Side-chain replacements in an antibody Fv modelled against a Terriglobus DUF2203 protein

The target was a DUF2203 domain-containing protein from Terriglobus, possibly a single domain of it: MRTFTLPEAHTLLPVLDSLLQRAQAAATVATTRENALRGLSQAIFLSGGLRVDLPEVARIKAEHAAAISEAKDTLEEISSIGVEVHDLAAGLLEFPFQLEDEIVMLCWLQGDKNITQWHKAEAGWDERQPLDDRFTRGDRPQ

The starting antibody Fv was: VH: QVQLVQSGAEVKKPGASVKVSCKAFGYTFTDYLIHWVRQAPGQGLEWVGWILARSGVTNYAQKFQGRVTMTRDTSISTAYMELSRLRSDDTAVYYCARSIIIRLSLDIWGQGTMVTVSS VL: DIQMTQSPSSVSASVGDRVTIACRASESIDNLLNWYQQRPGKAPQLLIYAASSLQSGVPSRFSGSGSGTDFTLTINSLQPEDFATYYCQQTRVNEQTFGGGTKLEIK

A model of the two together, with the target as the first chain:
């Protein structure tokens, strides 16, 4: 498992924020297009199939598929860096960190300048704790 | 050898656009960021932005938002920077440089491309 | 934006001298500070990353120190090839910024 020091994780935040924004935008488009298709399906059913704009339906389907593909590709890029997306819409990321003999998760909320919390790998997001001096030992000048 | 090779010098008039290329050799292009940094004659270095080669995600300096577009073609390991609505104060050497994603230090630089904007 | 202030803007020194160049950030950038050397007519070259880490292939006479807002680049036993302009760069935030440069000239 790829692990990060606190400075490495901080360096990544601008890159990850840009990737998150792309993934969030793509997910929003996918949802909007999915809702439009659902609404069109209902309207076609209620009208007995009359006045279907097939080119418009085809365009919406293509935009939906492209948005799904872009969101998946972007999330795969975040994962390939070694960072976990806990919640895409809320912008919650987790960074594996080597704390002594165990790997724990550094926790970052999109918009925060700093990473300030962590939790044990087996714990959940709600069990986050503030960082302590164990997390900066590798940063200290020698 | 690891290197970045840029396109040749350009002379442009105010209001035009310029597109500079940066071809990567000797490393896996999609594993890195490509940054663009410019230097006006006799001046210091100014960061323009970066593109993540794998996905094409970009981050631009605020000064250039709306005028700069960075793209790449992964099939030929080449990054591009296009600057539009050129002004005389855009006259500079434009460098591309790479960094790894987890460390934004610019370890390999292109040779630079002189862009001259004059009426 | 984080402003990076370099001092001095220029320095004259002799071969064999010890030279120190300062870089100050307008707010804390942790250790996310890089140093570059630019010889006349050439592209910059990375010397130091993460404030104090020496880039591969860079002579050991170069060293960096500092964290937070105050950083220094030190050249021990100056060599003829060290006459160049030196730039610091912060990468802590999205808007990356360079210092104004320090020109090192032979006395």
């Amino acid at each position: 498992m790829r692990t990060f020091t606190l400075p490495e994780a901080h360096t990544l935040l601008p890159v990850l924020d840009s990737l998150l924004q792309r993934a969030q935008a793509a997910a929003t488009v996918a949802t909007t297009r999915e809702n439009a298709l659902r609404g069109l399906s209902q309207a076609i059913f209620l009208s007995g199939g009359l006045r279907v704009d097939l080119p418009e339906v085809a365009r919406i389907k293509a935009e939906h598929a492209a948005a799904i593909s872009e969101a998946k590709d972007t999330l795969e890029e975040i994962s390939s860096i070694g960072v976990e997306v806990h919640d895409l819409a809320a912008g919650l990321l987790e960074f594996p960190f080597q704390l002594e003999d165990e790997i724990v998760m550094l926790c970052w909320l999109q918009g925060d300048k700093n990473i300030t919390q962590w939790h044990k790998a087996e714990a959940g997001w709600d069990e986050r704790q503030p960082l302590d001096d164990r997390f900066t030992r590798g940063d200290r000048p020698q | 050898q690891v290197q970045l090779v840029q396109s040749g010098a350009e002379v442009k008039k105010p209001g035009a656009s310029v597109k500079v290329s940066c071809k990567a050799f000797g490393y896996t292009f999609t594993d890195y960021l490509i940054h663009w940094v410019r230097q006006a004659p006799g001046q210091g270095l100014e960061w323009v932005g970066w593109i993540l080669a794998r996905s094409g995600v970009t981050n631009y300096a605020q000064k250039f938002q709306g005028r700069v577009t960075m793209t790449r073609d992964t099939s030929i390991s080449t990054a591009y920077m296009e600057l539009s609505r050129l002004r005389s104060d855009d006259t500079a050497v434009y460098y591309c440089a790479r960094s790894i994603i987890i460390r934004l230090s610019l370890d390999i630089w292109g040779q630079g491309t002189m862009v001259t904007v004059s009426s | 934006d984080i402003q990076m202030t370099q001092s001095p803007s220029s320095v004259s020194a002799s071969v064999g001298d010890r030279v120190t160049i300062a870089c100050r950030a307008s707010e804390s950038i942790d250790n996310l500070l890089n140093w570059y050397q630019q010889r006349p007519g050439k592209a910059p070259q990375l010397l130091i990353y993460a404030a104090s880490s020496l880039q591969s292939g860079v002579p050991s006479r170069f060293s960096g120190s500092g964290s937070g807002t105050d950083f220094t680049l030190t050249i021990n036993s100056l060599q003829p090839e060290d006459f160049a302009t030196y730039y610091c760069q912060q990468t802590r935030v999205n808007e990356q910024t360079f210092g104004g440069g320090t020109k090192l000239e032979i006395k």

Residues were numbered sequentially along each chain, with H: and L: marking the binder's heavy and light chains and target residues left unprefixed. Binding was never measured, and all structures and outcomes came from computational prediction.

The site was largely helical. In CDR-H2, H:W50 lay against V15, H:L52 against L19 and E77, H:R54 against E77, and H:V57 against S18, L19 and R22, while H:S55 hydrogen-bonded to R22 and E77. In CDR-H3, H:I101, H:I102 and H:L104 together covered E8, T11, L12 and V15. The light chain reached a target loop, where H10 lay close by, through an H-bonding arginine, L:R92, and a salt bridge from L:E27 to K113. Each candidate was built on and compared with the current lead, initially this Fv.

The first candidate, H:I101W in CDR-H3, was computed to bind far more weakly. Isoleucine had rested on the hydrophobic pair L12 and V15, whereas with tryptophan the complex could not be placed reliably. The indole may have been too bulky for this surface, although no dependable contacts were available to confirm it.

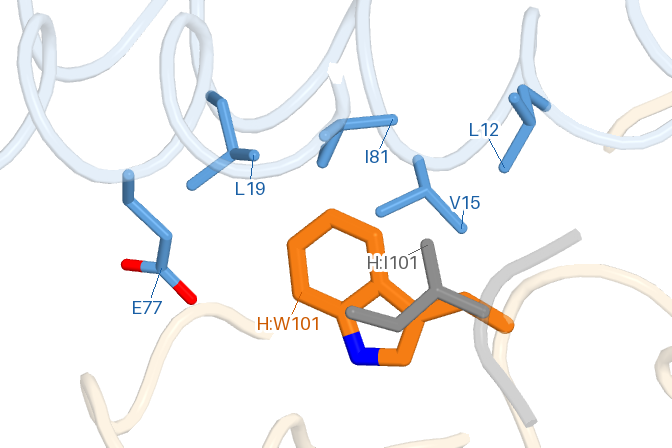
H:I101W is shown with the old side chain in gray, the new one in orange, and target residues L12, V15, L19, E77 and I81 in blue. Here and below, any dashes link polar atoms that lie close in one sampled model; the discussion ignores those that don't recur across predictions.

Once L:N94M was in CDR-L3, predicted affinity was essentially unchanged. Asparagine had only grazed P14 and D17, and methionine settled against P14, but H:I101 lost its contact with V15. The added nonpolar contact brought no net benefit, and the starting Fv remained the current lead.

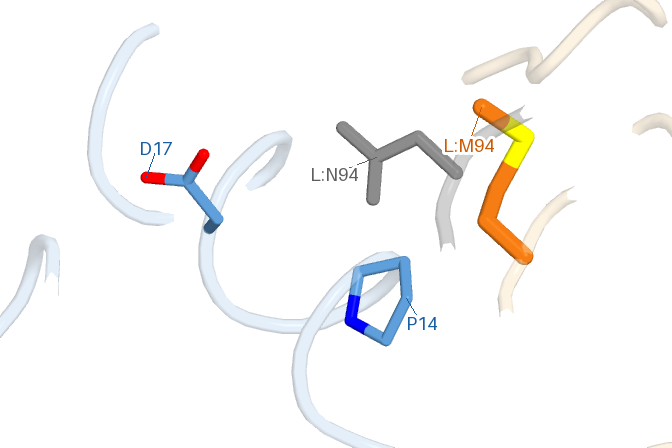
L:N94M is shown beside target residues P14 and D17.

When L:D30E in CDR-L1 was examined, modelled binding was greatly enhanced. Aspartate had scarcely reached H10; glutamate, one methylene longer, lay against P7 and H10 and hydrogen-bonded to the histidine. L:N31 and L:L32 also closed onto P7, and L:L32 onto T11. The extra reach apparently seated the whole loop, outweighing both the nearby negative charge of D139 and the loss of H:I101 packing with L12 and V15. This candidate became the current lead.

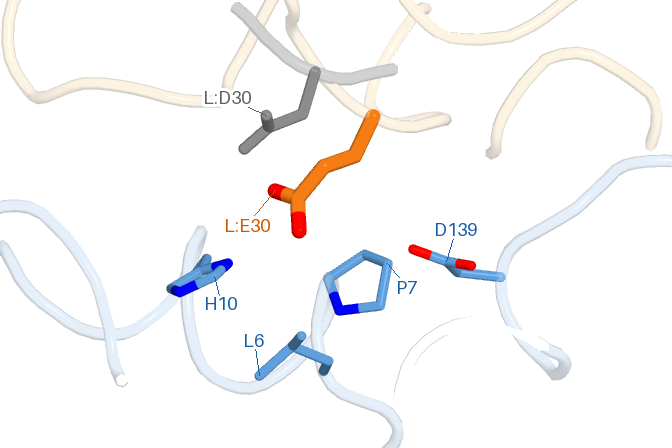
L:D30E is shown with target residues L6, P7, H10 and D139.

Predicted affinity after L:R92Y in CDR-L3 stood far below that of the current lead. Arginine had lain along H10 while hydrogen-bonding to N114 and the K113 backbone, but tyrosine merely brushed all three. L:E30 and L:N31 also left P7, and the L:T91 backbone lost a hydrogen bond to T11. A rigid ring probably could not stand in for a long, flexible side chain with several donor groups.

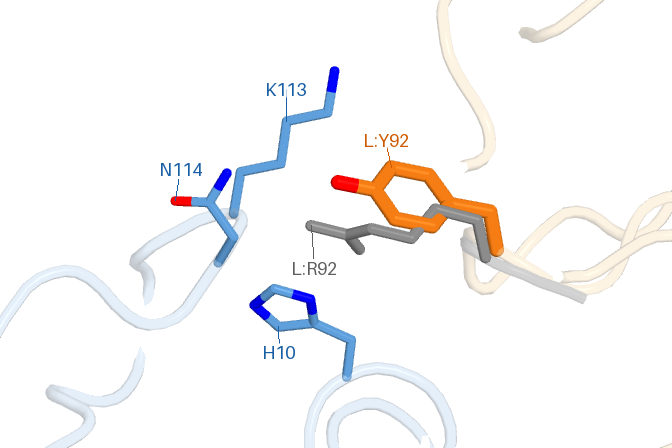
L:R92Y is shown with target residues H10, K113 and N114.

Introducing H:I102T/L:E30Y, in CDR-H3 and CDR-L1, gave much looser predicted binding. Threonine preserved the isoleucine's contact with L12, though it offered less nonpolar surface. Tyrosine gave up the glutamate's hold on P7 and H10 and only skimmed H10 and N114, while neighbouring light-chain contacts with P7 and T11 disappeared. New heavy-chain contacts did not compensate, and this candidate alone could not apportion the loss between its replacements.

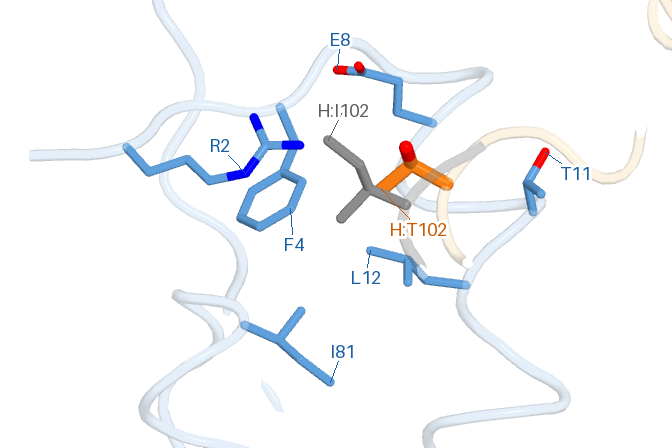
H:I102T is shown among target residues R2, F4, E8, T11, L12 and I81.

The H:L104Q/L:V93G candidate, altered in CDR-H3 and CDR-L3, was predicted to be beneficial. H:L104 had been marginal to T11 in the current lead, whereas glutamine hydrogen-bonded to its backbone. L:V93 had hardly met P14 and K113, and glycine kept only a faint contact with P14. Elsewhere, H:L33 gained V15, H:I101 regained L12 and the H:T58 backbone bonded to S18, although some contacts with I81, T11 and P14 lapsed. The amide's new bond was a plausible contributor, as was glycine's flexibility, but neither was tested alone. Both replacements were carried forward.

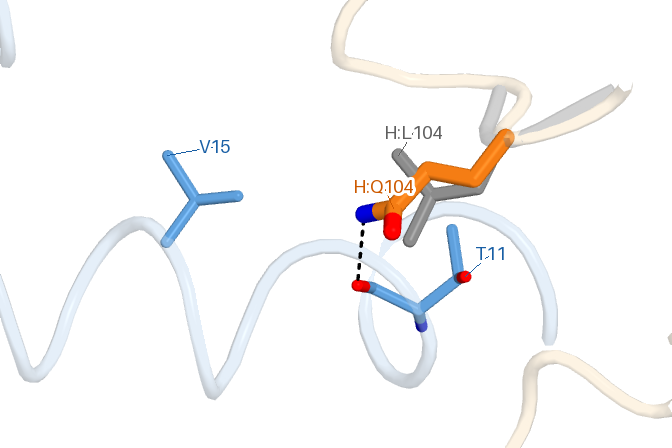
H:L104Q is shown with target residues T11 and V15.

For H:W50Y/H:L52I in CDR-H2, the computed result was weaker binding. Tryptophan had covered P14 and V15; tyrosine kept V15 and bonded to its backbone, but lost P14. Isoleucine retained the leucine's contact with L19 but not with E77, and the recently gained H:L33 and H:T58 contacts vanished. Broad coverage of the helices seemed to matter more than an added hydrogen bond, although the two effects were not separated.

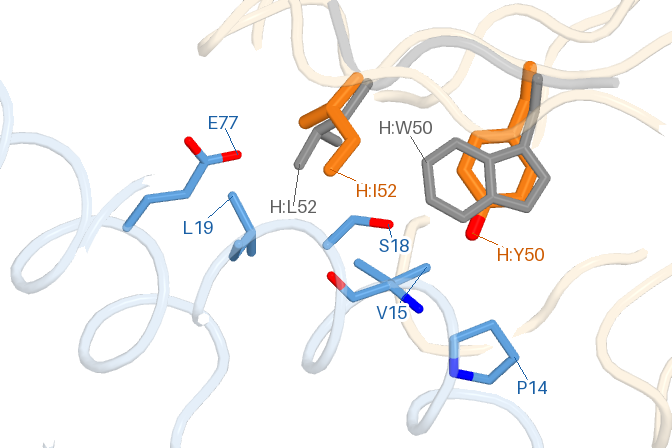
H:W50Y/H:L52I is shown with target residues P14, V15, S18, L19 and E77.

With H:S55D/H:I102L in CDR-H2 and CDR-H3, expected affinity was far lower. H:S55 had bonded to E77 and, through its backbone, to R22, while H:I102 had rested on L12. The candidate yielded no trustworthy arrangement of the complex. Aspartate might have repelled E77, or the differently branched leucine might have fitted poorly, but both explanations remained conjecture.

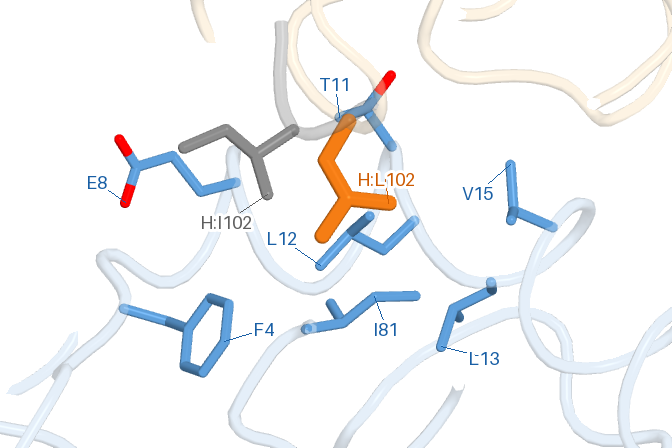
H:I102L, laid onto the earlier design's pose, is shown with target residues including F4, E8, L12 and I81.

Examination of H:G56K/L:L32S, in CDR-H2 and CDR-L1, showed diminished binding in the model. Where glycine had sat at the fringe of R22, lysine brought a second positive charge close to it. Serine exchanged the leucine's packing against P7 and T11 for a hydrogen bond to T11, and contacts made by H:L33, H:I101 and L:T91 were lost. Repulsion, reduced nonpolar coverage or both could have been responsible.

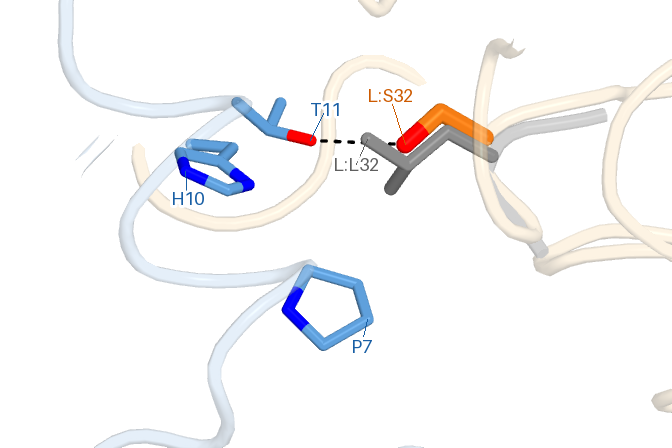
L:L32S is shown with target residues P7, H10 and T11.

After H:D31S in CDR-H1, computed affinity stood about level with that of the current lead. Neither side chain made a persistent contact with the target, which probably explained why removing the charge mattered little. The replacement was not retained.

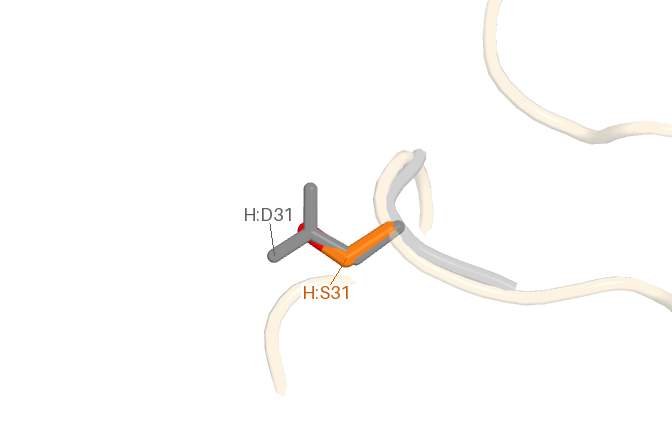
H:D31S is shown with no target residue close enough to be drawn.

Introducing L:N31F into CDR-L1 led to looser modelled binding. Phenylalanine kept the asparagine's contact with P7 and added D139, and the H:G56 backbone gained a bond to R22. These contacts did not explain the decline, although pressing a nonpolar ring against a carboxylate may have carried a desolvation cost.

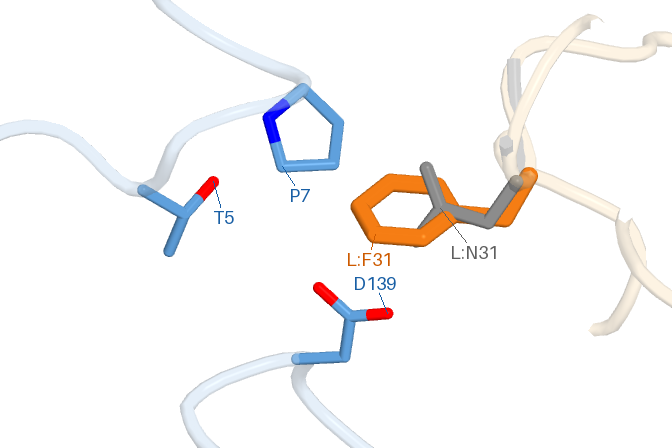
L:N31F is shown with target residues T5, P7 and D139.

For H:I100E in CDR-H3, the predicted verdict was beneficial. Neither residue engaged the target steadily, but the neighbours shifted: H:I101 moved from L12 and V15 to I81, and H:I102 gained R2 and F4. The benefit was therefore presumably indirect, perhaps through the conformation of the loop. This candidate became the current lead.

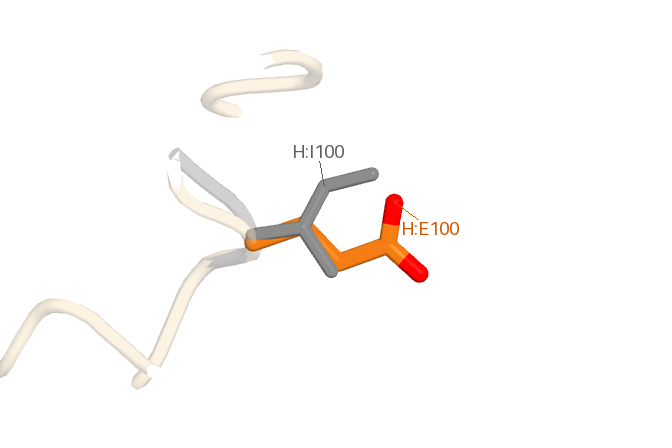
H:I100E is shown with no target residue within drawing distance.

Computed binding for L:E30Y alone was essentially unaltered. Tyrosine lay against P7 and H10 as glutamate had, without the hydrogen bond, suggesting that reach and packing mattered more here than that bond. The result also cast suspicion on H:I102T in the earlier pair, although the background had since changed. Glutamate was retained.

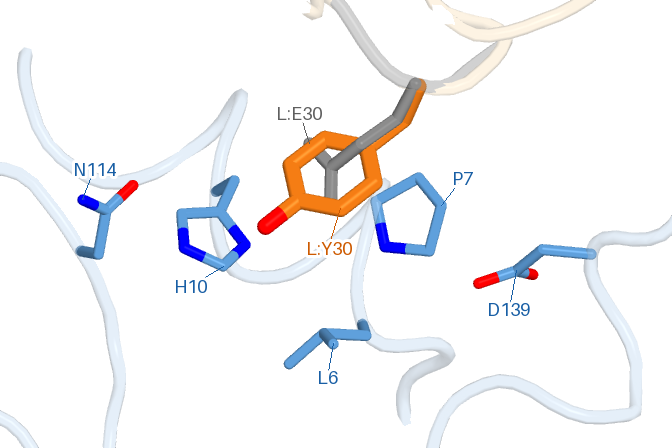
L:E30Y is shown with target residues L6, P7, H10, N114 and D139.

Once H:V57N/L:L32F was present in CDR-H2 and CDR-L1, predicted affinity was far lower. Valine had packed against S18, L19 and R22; asparagine still met L19 and R22 and added hydrogen bonds to S18 and R22. Phenylalanine covered P7 and T11 as leucine had. The local contacts thus offered little explanation, but H:L33 lost V15, H:I101 traded I81 for V15, and H:I102 lost R2. Burying an amide or accommodating a larger ring may have disturbed the wider fit.

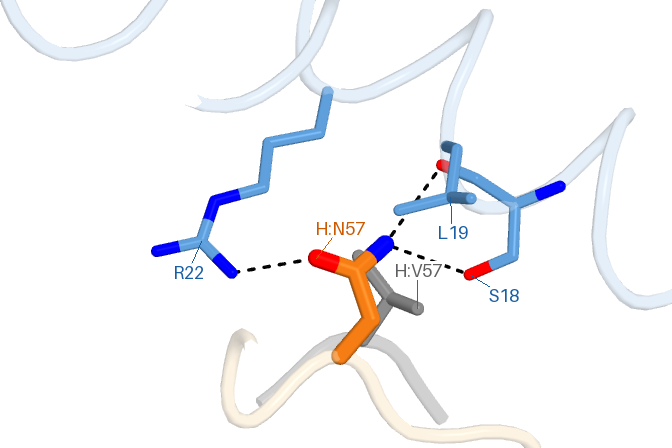
H:V57N is shown with target residues S18, L19 and R22.

The best design overall carried H:I100E/H:L104Q/L:D30E/L:V93G. It was predicted to bind far better than the starting Fv, and its interface was modelled with confidence.

Its sequence was: VH: QVQLVQSGAEVKKPGASVKVSCKAFGYTFTDYLIHWVRQAPGQGLEWVGWILARSGVTNYAQKFQGRVTMTRDTSISTAYMELSRLRSDDTAVYYCARSEIIRQSLDIWGQGTMVTVSS VL: DIQMTQSPSSVSASVGDRVTIACRASESIENLLNWYQQRPGKAPQLLIYAASSLQSGVPSRFSGSGSGTDFTLTINSLQPEDFATYYCQQTRGNEQTFGGGTKLEIK

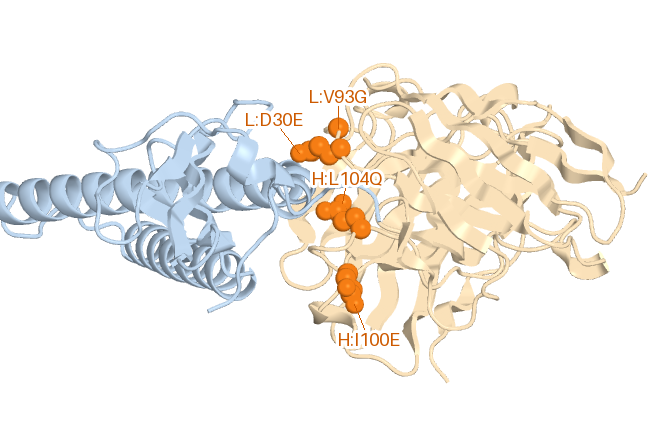
The final complex is shown with the target in pale blue, the binder in pale orange, and side chains differing from the start as orange spheres.

Taken together, the predictions favored nonpolar coverage of the target's helices, supported by well-placed hydrogen bonds. Around P14, V15 and L19, this meant a broad aromatic at H:W50 and aliphatic side chains at H:L33, H:L52 and H:V57, with a small neutral donor, H:S55, beside E77. CDR-H3 fared best with isoleucines at H:101 and H:102 facing I81, L12 and F4, glutamine at H:104 reaching the T11 backbone, and glutamate at the noncontacting H:100. In the light chain, the model favored a side chain at L:30 long enough to meet P7 and H10, leucine at L:32, and arginine at L:92 for K113 and N114. It disfavored the aromatics tried at H:101, L:31 and L:92. On the less certain evidence of paired replacements, it also disfavored like charges beside R22 or E77, and the exchange of nonpolar side chains at H:57, H:102 or L:32 for polar ones, even where new hydrogen bonds formed.